# Side-chain replacements in a nanobody against a BON domain-containing protein

A glutamate near the end of a helix marks the site examined here, on a BON domain-containing protein from the Rhizobium/Agrobacterium group. Small hydrophobic residues lie beside it, with arginines and loops on either side. The binder is a 118-residue nanobody. All structures are computed, and each change in binding reflects a model's assessment of the interface rather than a measurement.

Target sequence: MVFKAATFHGIAPTIESENAMRSALECEVANALAVAGGLDASDVTVTAVGQEIRLAGTVATSDEVRRASAVAEAMPGVRLVRNRILVG

Starting nanobody: QVQLVESGGGLVQAGGSLRLSCVVSGSVFNVISMGWYRQAPGKQRELVAAIASRGDIVYVDSVKGRFTISKDNAKKTVYLQMNSLKPEDTADYFCNLKLLGGDVLLVWGQGTQVTVSS

A model of the two together, with the target as the first chain:
Amino acid sequence: MVFKAATFHGIAPTIESENAMRSALECEVANALAVAGGLDASDVTVTAVGQEIRLAGTVATSDEVRRASAVAEAMPGVRLVRNRILVG
Amino acid sequence: QVQLVESGGGLVQAGGSLRLSCVVSGSVFNVISMGWYRQAPGKQRELVAAIASRGDIVYVDSVKGRFTISKDNAKKTVYLQMNSLKPEDTADYFCNLKLLGGDVLLVWGQGTQVTVSS
């Protein structure tokens, strides 16, 4: 059985742990976007609802909108990406 | 069940090249992403390169232009070609598959060490 990487050091998730994991997931995705090649994410907002990542804000090109989704989708704890980023 | 085995790591001088391989065994379904991650001593595991569900390829900026991720579906293998290696690339490199069944299922390999000497 494959174990999820987001398990908090063997402690089973609780409501408090689930909120902490959601906050950590936002940070992991935001950091990945910040260091991703070919993407200026300085005006991108990341929100986690459970394992769903919601992206908003503005990027310079349509390729960057798509790239932001791909980066978020690659993060281990992310199940679904909802991308509402605008080209501006 | 799905298993990943990485190979191709080792010791290399700065400026050198290595090719990592990640062989996937077992029944694979509904792949959301596949990619390479690395962890240097005392640091968090970070994304290096990935192929997303629609085939989009992403890289961390520090490796863009030097590393290339690819896959061979016939051989069930994901590759990371690493060129122009630098000491800061020293890390354990891990392959990952993200699958969607009812829940997200993560499969990790055991890792392969890459050491880049000056």
């Amino acid at each position: 059985m494959v174990f999820k990487a987001a398990t908090f050091h063997g402690i089973a998730p609780t409501i408090e742990s689930e909120n902490a994991m959601r906050s950590a997931l936002e940070c992991e995705v935001a950091n990945a976007l910040a260091v991703a090649g070919g993407l200026d994410a300085s005006d991108v907002t990341v929100t986690a609802v459970g394992q769903e990542i919601r992206l908003a804000g503005t990027v310079a090109t349509s390729d960057e909108v798509r790239r932001a989704s791909a980066v978020a989708e690659a993060m281990p704890g992310v199940r679904l990406v909802r991308n509402r980023i605008l080209v501006g | 069940q799905v298993q990943l085995v990485e190979s191709g790591g080792g010791l290399v001088q700065a400026g050198g090249s290595l090719r990592l391989s990640c062989v996937v065994s077992g029944s694979v379904f509904n792949v959301i992403s596949m990619g390479w991650y690395r962890q240097a001593p005392g640091k968090q595991r970070e994304l290096v390169a990935a192929i997303a569900s629609r085939g989009d390829i992403v890289y961390v900026d520090s490796v863009k232009g030097r590393f290339t991720i690819s896959k061979d579906n016939a051989k069930k293998t994901v590759y990371l070609q690493m060129n122009s290696l630098k000491p800061e690339d020293t890390a354990d490199y891990f392959c990952n598959l993200k699958l969607l069944g009812g829940d997200v299922l993560l499969v990790w390999g055991q890792g392969t060490q890459v050491t880049v000497s000056s």

Numbering is sequential along each chain, not by an antibody scheme. Each round alters the incumbent, the best design so far. Residues belong to the nanobody unless assigned to the target.

## Round 1: p.Tyr59Trp

Against the starting design, p.Tyr59Trp is predicted to bind better. This CDR2 position keeps its backbone hydrogen bond with target Gly37, and the larger ring now also rests against that glycine, while Lys64 loses touch with it. Glycine leaves the loop backbone exposed, which plausibly suits a broad, flat indole. Trp59 is carried forward.

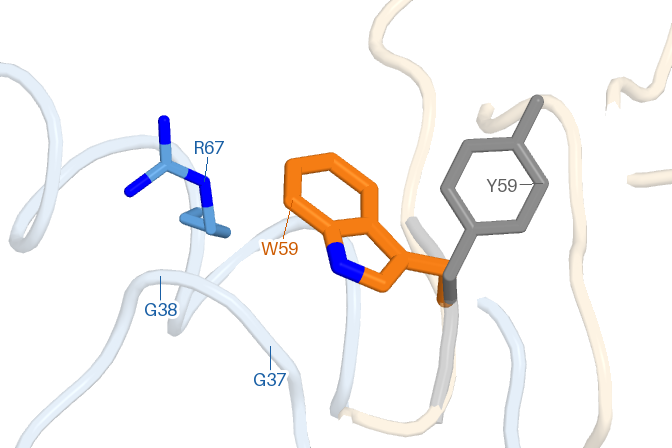
Close-up of p.Tyr59Trp near target Gly37, Gly38 and Arg67, with the old side chain gray, the new one orange and target residues blue. Dashes in these pictures mark polar contacts in a single prediction; the discussion ignores those that don't recur across predictions.

## Round 2: p.Lys98Thr

Predicted affinity following p.Lys98Thr turns out far lower. In CDR3, Lys98 hydrogen-bonds to the backbone of target Glu73, Met75 and Val78, where the helix gives way to a loop. Threonine only grazes target Ala74 and Val78, and the nanobody repositions. It probably lacks the reach and charge to engage these carbonyls.

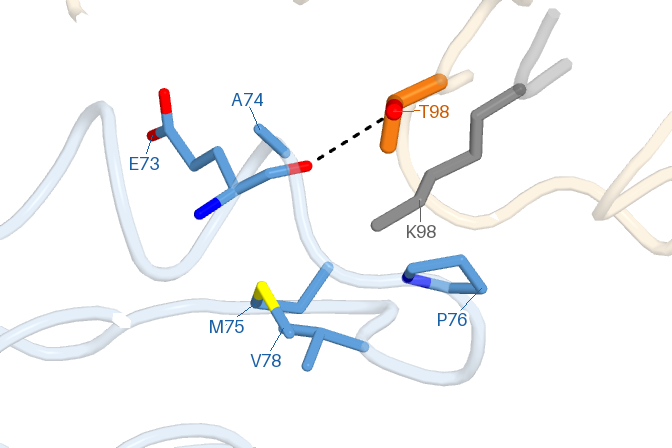
p.Lys98Thr beside target Glu73, Met75 and Val78.

## Round 3: p.Gly102Asp

Once p.Gly102Asp is introduced, the modelled interaction persists essentially unaltered. This CDR3 residue bonds to target Arg79 through its backbone, as aspartate still does. The added charge forms no salt bridge, and Gly102 stays.

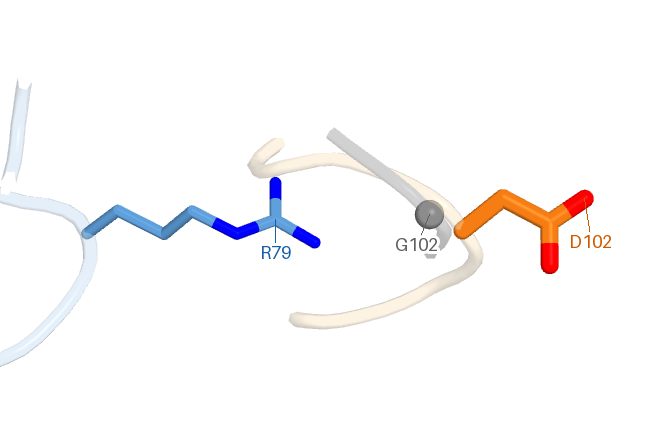
p.Gly102Asp beside target Arg79.

## Round 4: p.Trp59Tyr and p.Gly102Pro

Relative to the incumbent, p.Trp59Tyr with p.Gly102Pro is computed to be worse. Tyrosine gives up the packing against target Gly37, and proline, which has no amide hydrogen, loses the backbone bond to target Arg79. The binder moves, and Asp56 loses its salt bridge with target Arg66. Round 1 already favors tryptophan, so any separate cost of proline is unresolved.

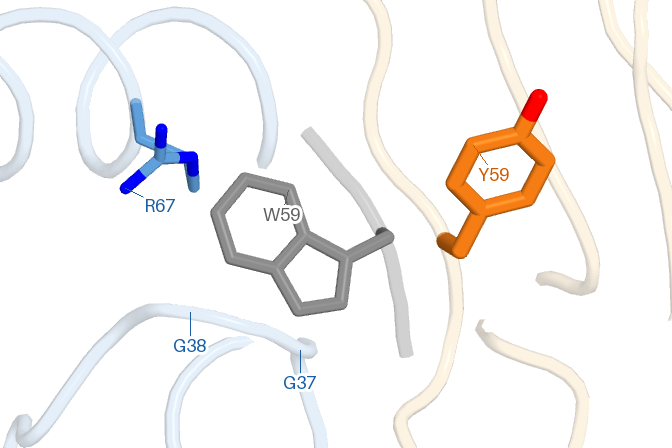
p.Trp59Tyr near target Gly37, Gly38 and Arg67.

## Round 5: p.Val58Ser

Expected affinity after p.Val58Ser is far lower. In CDR2, Val58 lies against Ala70 and Val71 on the target helix, a nonpolar patch that a small hydroxyl side chain would cover poorly. The variant cannot be placed reliably, so this explanation rests on the valine's contacts alone.

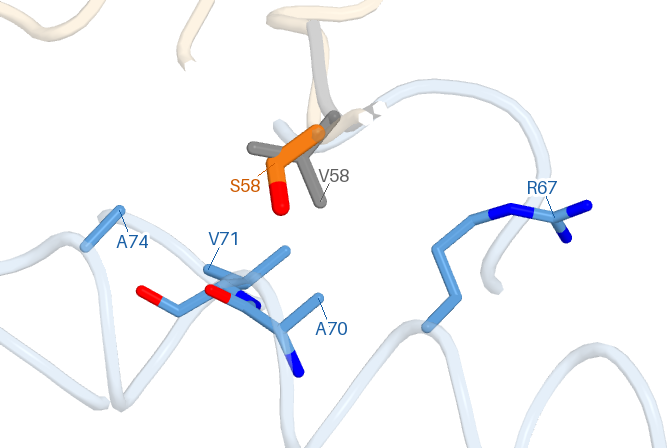
p.Val58Ser overlaid on the earlier design's pose, near target Ala70 and Val71.

## Round 6: p.Asp56Lys

With p.Asp56Lys in place, the predicted interaction weakens sharply. Asp56 in CDR2 forms a salt bridge with target Arg66, and lysine would put a positive charge beside that arginine. Repulsion is a likely cause, although the model finds no dependable binding arrangement.

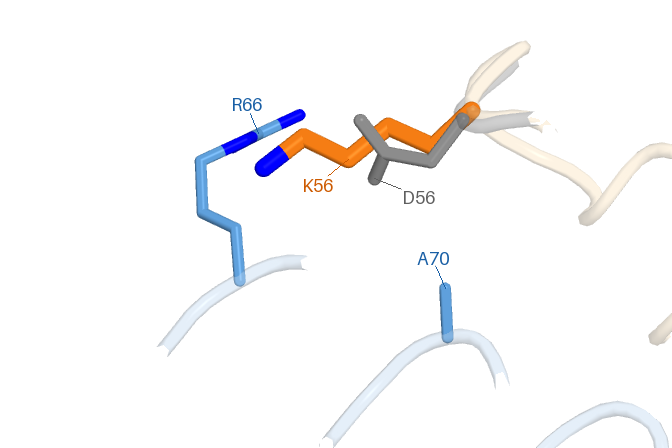
p.Asp56Lys overlaid on the earlier design's pose, near target Arg66 and Ala70.

## Round 7: p.Ser33Gly

The p.Ser33Gly variant is predicted to be worse than the incumbent. Ser33 in CDR1 only brushes target Glu73 and Ala74, and glycine makes no lasting contact. Ile32's packing and Ser53's backbone bond to target Glu73 also disappear, suggesting that serine helps position its neighbors.

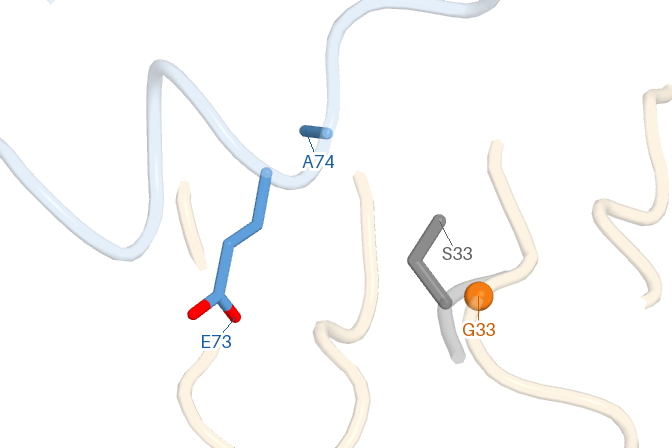
p.Ser33Gly beside target Glu73 and Ala74.

## Round 8: p.Ser33Arg

Computed affinity following p.Ser33Arg turns out far lower. Arginine makes closer contact than serine, lying against target Ala74 and bonding to its backbone, but Asp56 loses its salt bridge with target Arg66. The bulky side chain may disturb the fit along the helix.

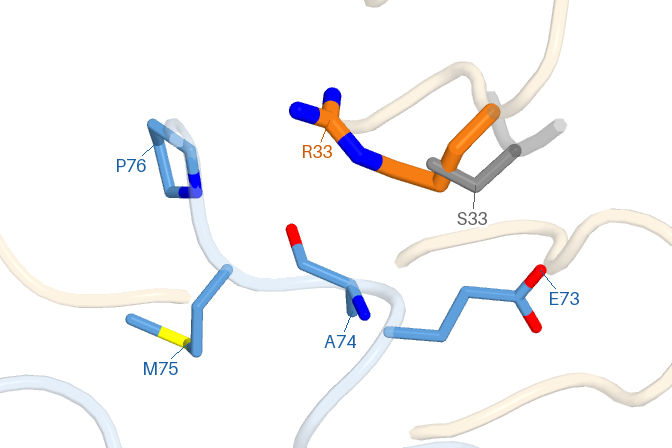
p.Ser33Arg near target Glu73, Ala74, Met75 and Pro76.

## Round 9: p.Asn96Tyr

Once p.Asn96Tyr is introduced, the modelled interaction strengthens. Asparagine at this CDR3 position makes no consistent contact, whereas tyrosine reaches target Ala74, and Val58 gains contact with target Arg67. Covering the alanine's methyl group apparently outweighs the loss of Ser53's hydrogen bonds to target Glu73. Tyr96 joins the incumbent.

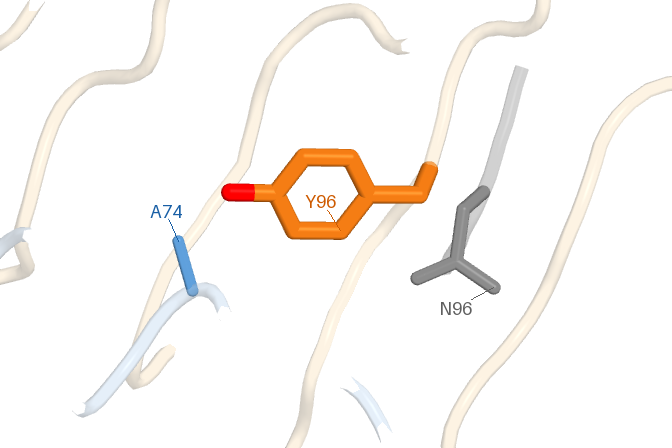
p.Asn96Tyr beside target Ala74.

## Round 10: p.Asp103Glu

Compared with the incumbent, p.Asp103Glu is predicted to be about equivalent. The CDR3 salt bridge to target Arg79 gives way to a glancing contact, although the charge is preserved. That particular bridge therefore seems dispensable. Asp103 stays.

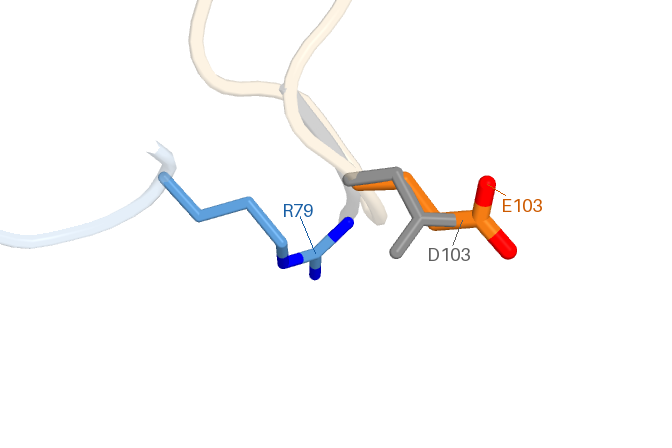
p.Asp103Glu beside target Arg79.

## Round 11: p.Ala52Gly and p.Leu100Lys

Predicted affinity following p.Ala52Gly with p.Leu100Lys turns out higher. In CDR2, alanine rests on target Ala70, while glycine only skims target Ala70 and Glu73. Position 100 in CDR3 stays clear of the target with either side chain.

Ser53 regains its backbone bond to target Glu73, Ser33 settles against that glutamate, and framework Leu47 reaches target Met75. Val58 and Val60 lose contact with target Arg67 and Val35, respectively. Removing a methyl group may let the helix sit closer, but neither replacement is tested alone. Both are carried forward.

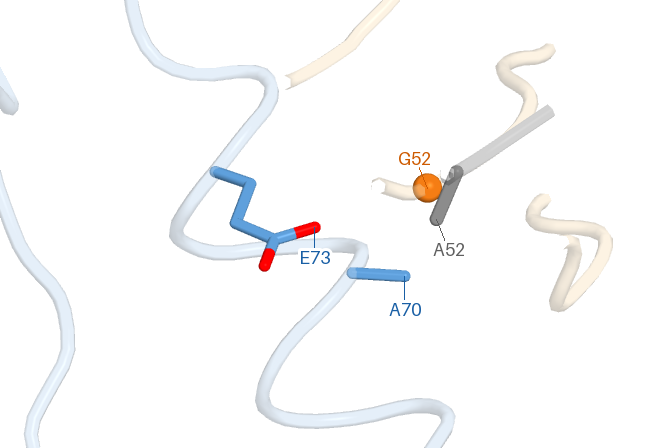
p.Ala52Gly beside target Ala70 and Glu73.

## Round 12: p.Ile57Arg

After p.Ile57Arg, the computed interaction remains much the same. The backbone bond from this CDR2 position to target Arg67 fades to a marginal contact, while Val58 and Val60 recover the contacts just lost. These changes may offset each other, and Ile57 stays.

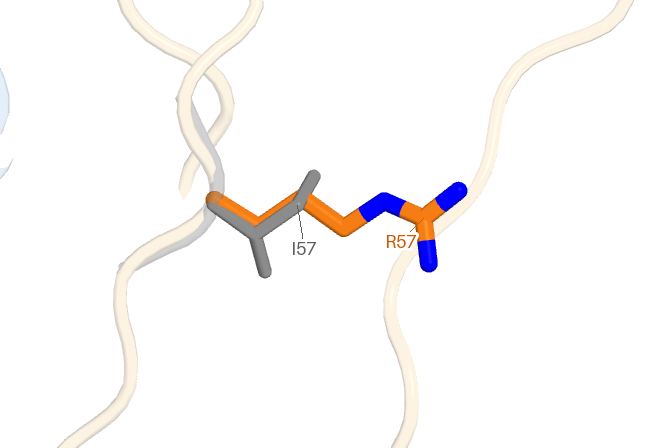
p.Ile57Arg, with no target residue close enough to be drawn.

## Round 13: p.Lys98Thr

Against the present incumbent, p.Lys98Thr is predicted to be far worse. The bonds to the backbone of target Glu73, Met75 and Val78 vanish, leaving a faint contact with the valine. Asp61 also loses its packing against target Gly37. The intervening replacements have not relieved the dependence on lysine.

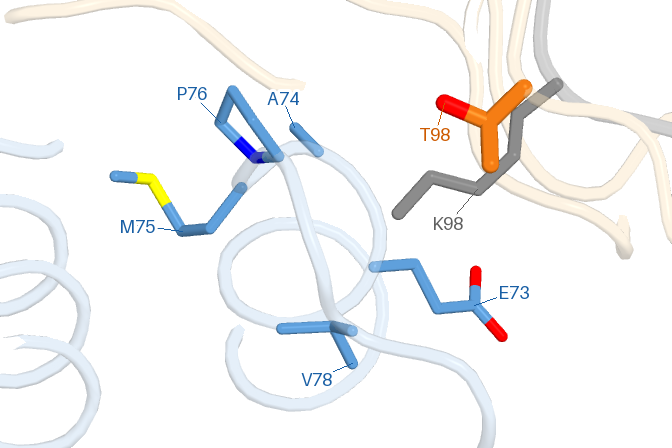
p.Lys98Thr near target Glu73, Met75 and Val78.

## Round 14: p.Asp56Asn and p.Leu106Gln

Modelled affinity following p.Asp56Asn with p.Leu106Gln turns out far lower. Asparagine still lies against target Arg66 but cannot form the salt bridge. In CDR3, polar glutamine only grazes target Pro76, whose ring leucine covers, and Leu47 loses target Met75. Either replacement could account for the decline.

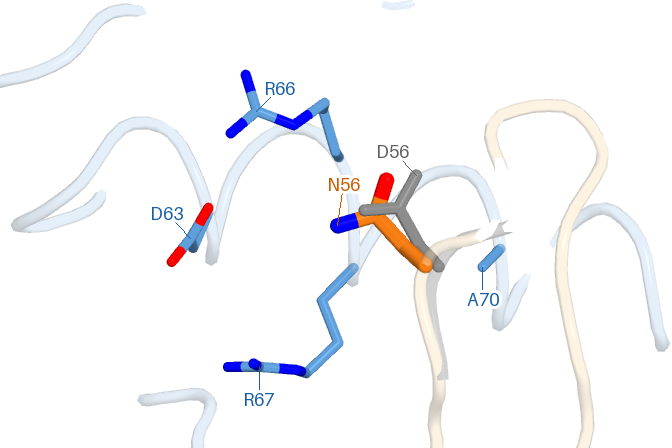
p.Asp56Asn near target Asp63, Arg66, Arg67 and Ala70.

## Round 15: p.Ile57Leu and p.Val58Gln

Once p.Ile57Leu and p.Val58Gln are introduced, the predicted interaction weakens greatly. The incumbent's Ile57 bonds through its backbone to target Arg67, and Val58 covers target Ala70 and Val71; the variant has no trustworthy placement. Rounds 5 and 12 make a polar residue at 58 the likelier cause, without isolating it.

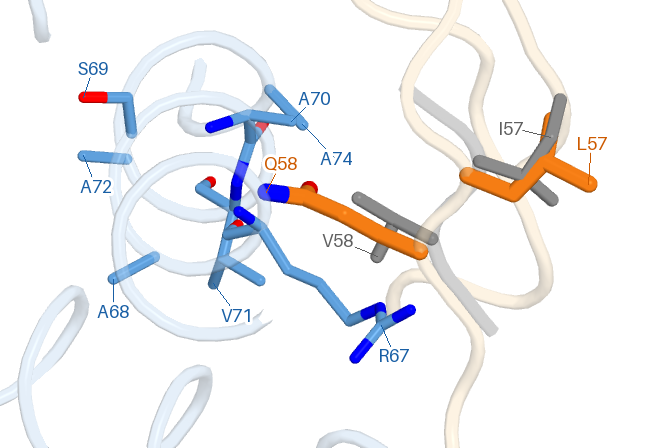
p.Ile57Leu and p.Val58Gln overlaid on the earlier design's pose, near target Arg67, Ala70 and Val71.

## Round 16: p.Ser33Pro

The p.Ser33Pro variant is expected to bind far worse than the incumbent. Proline keeps contact with target Glu73, and Tyr96 gains a bond to the backbone of target Ala74. However, Ile32's packing on target Glu73, Asp56's packing on target Arg66 and Ile57's bond to target Arg67 are lost. Serine may support a local geometry that glycine, arginine and proline each disturb.

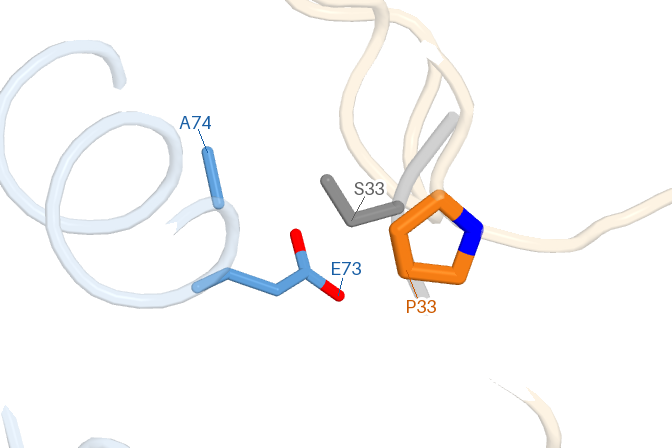
p.Ser33Pro beside target Glu73 and Ala74.

## Round 17: p.Gly52Asp

Predicted affinity after p.Gly52Asp turns out lower. Aspartate restores packing against target Ala70 but brings a negative charge close to target Glu73. Ser53 loses its hydrogen bonds to that glutamate, and a new salt bridge to it from Arg54 apparently fails to compensate.

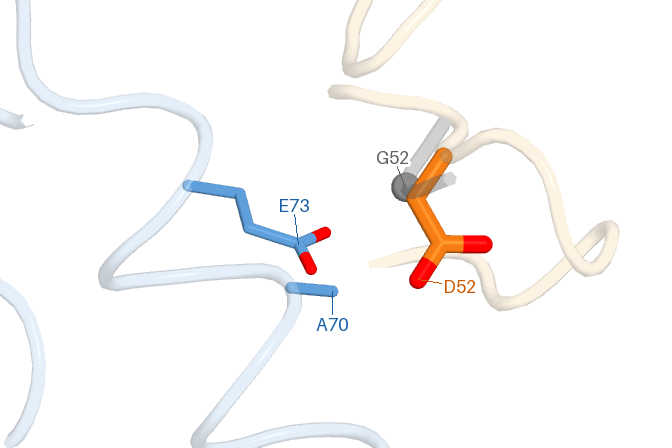
p.Gly52Asp beside target Ala70 and Glu73.

## Round 18: p.Ile32His

With p.Ile32His in place, the computed interaction weakens sharply. Both side chains at this CDR1 position lie against target Glu73, and the only other change is that Val60 regains target Val35. The contacts do not explain the decline.

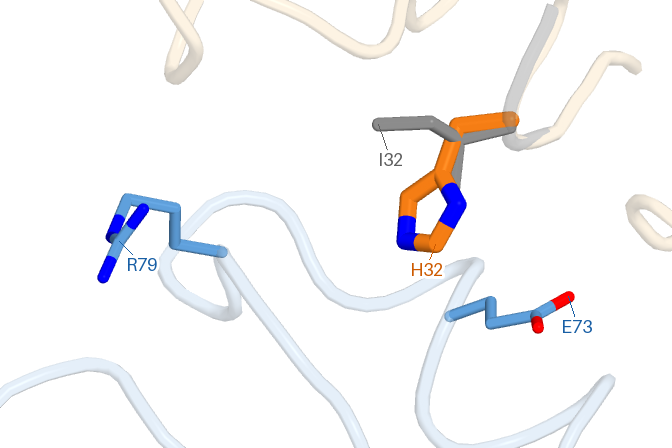
p.Ile32His near target Glu73 and Arg79.

## Round 19: p.Tyr96Asn

Relative to the incumbent, p.Tyr96Asn is predicted to be worse. Asparagine scarcely reaches target Ala74, and Ile57 and Trp59 lose contact with target Arg67, though Val58 gains it. This reversal agrees with round 9 in favoring the aromatic ring, and Tyr96 stays.

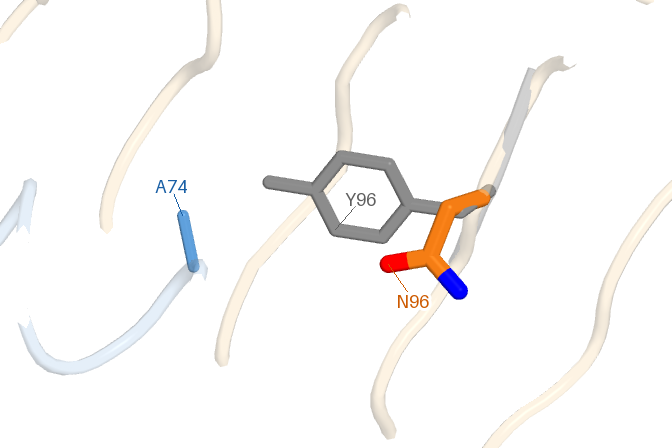
p.Tyr96Asn beside target Ala74.

## The resulting design

The best design is the incumbent from round 11, carrying p.Ala52Gly, p.Tyr59Trp, p.Asn96Tyr and p.Leu100Lys. It is predicted to bind far better than the starting nanobody, with a confidently modelled interface.

Final nanobody: QVQLVESGGGLVQAGGSLRLSCVVSGSVFNVISMGWYRQAPGKQRELVAAIGSRGDIVWVDSVKGRFTISKDNAKKTVYLQMNSLKPEDTADYFCYLKLKGGDVLLVWGQGTQVTVSS

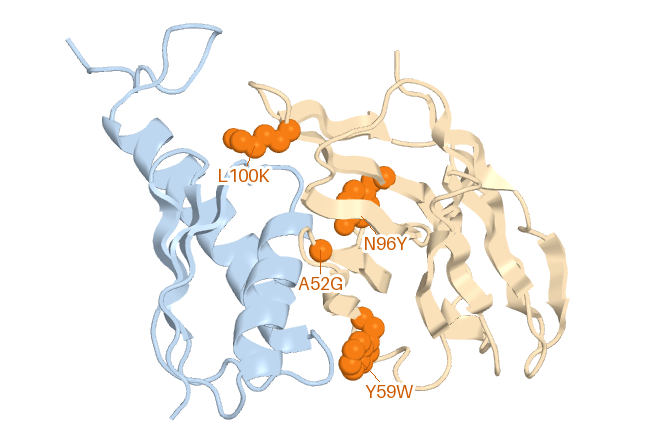
The whole final complex, with the target pale blue, the nanobody pale orange and side chains that differ from the start as orange spheres.

## What the target asks of a binder

The predictions favor lysine at 98 for the backbone carbonyls at the end of the target helix, a compact hydrophobic residue at 58 against target Ala70 and Val71, and an acid at 56 facing target Arg66. Aromatic rings add to this core, with tryptophan at 59 over target Gly37 and tyrosine at 96 over target Ala74.

Around target Glu73, they favor keeping Ile32 and Ser33. Glycine at 52, introduced together with Lys100, and leucine at 106 against target Pro76 are supported only by paired replacements. There is more latitude near target Arg79, where Asp102 and Glu103 are each tolerated, and at position 57.

The changes to avoid, on these predictions, are a short side chain at 98, a polar one at 58, a positive charge at 56, an acid at 52, histidine at 32, and glycine, arginine or proline at 33.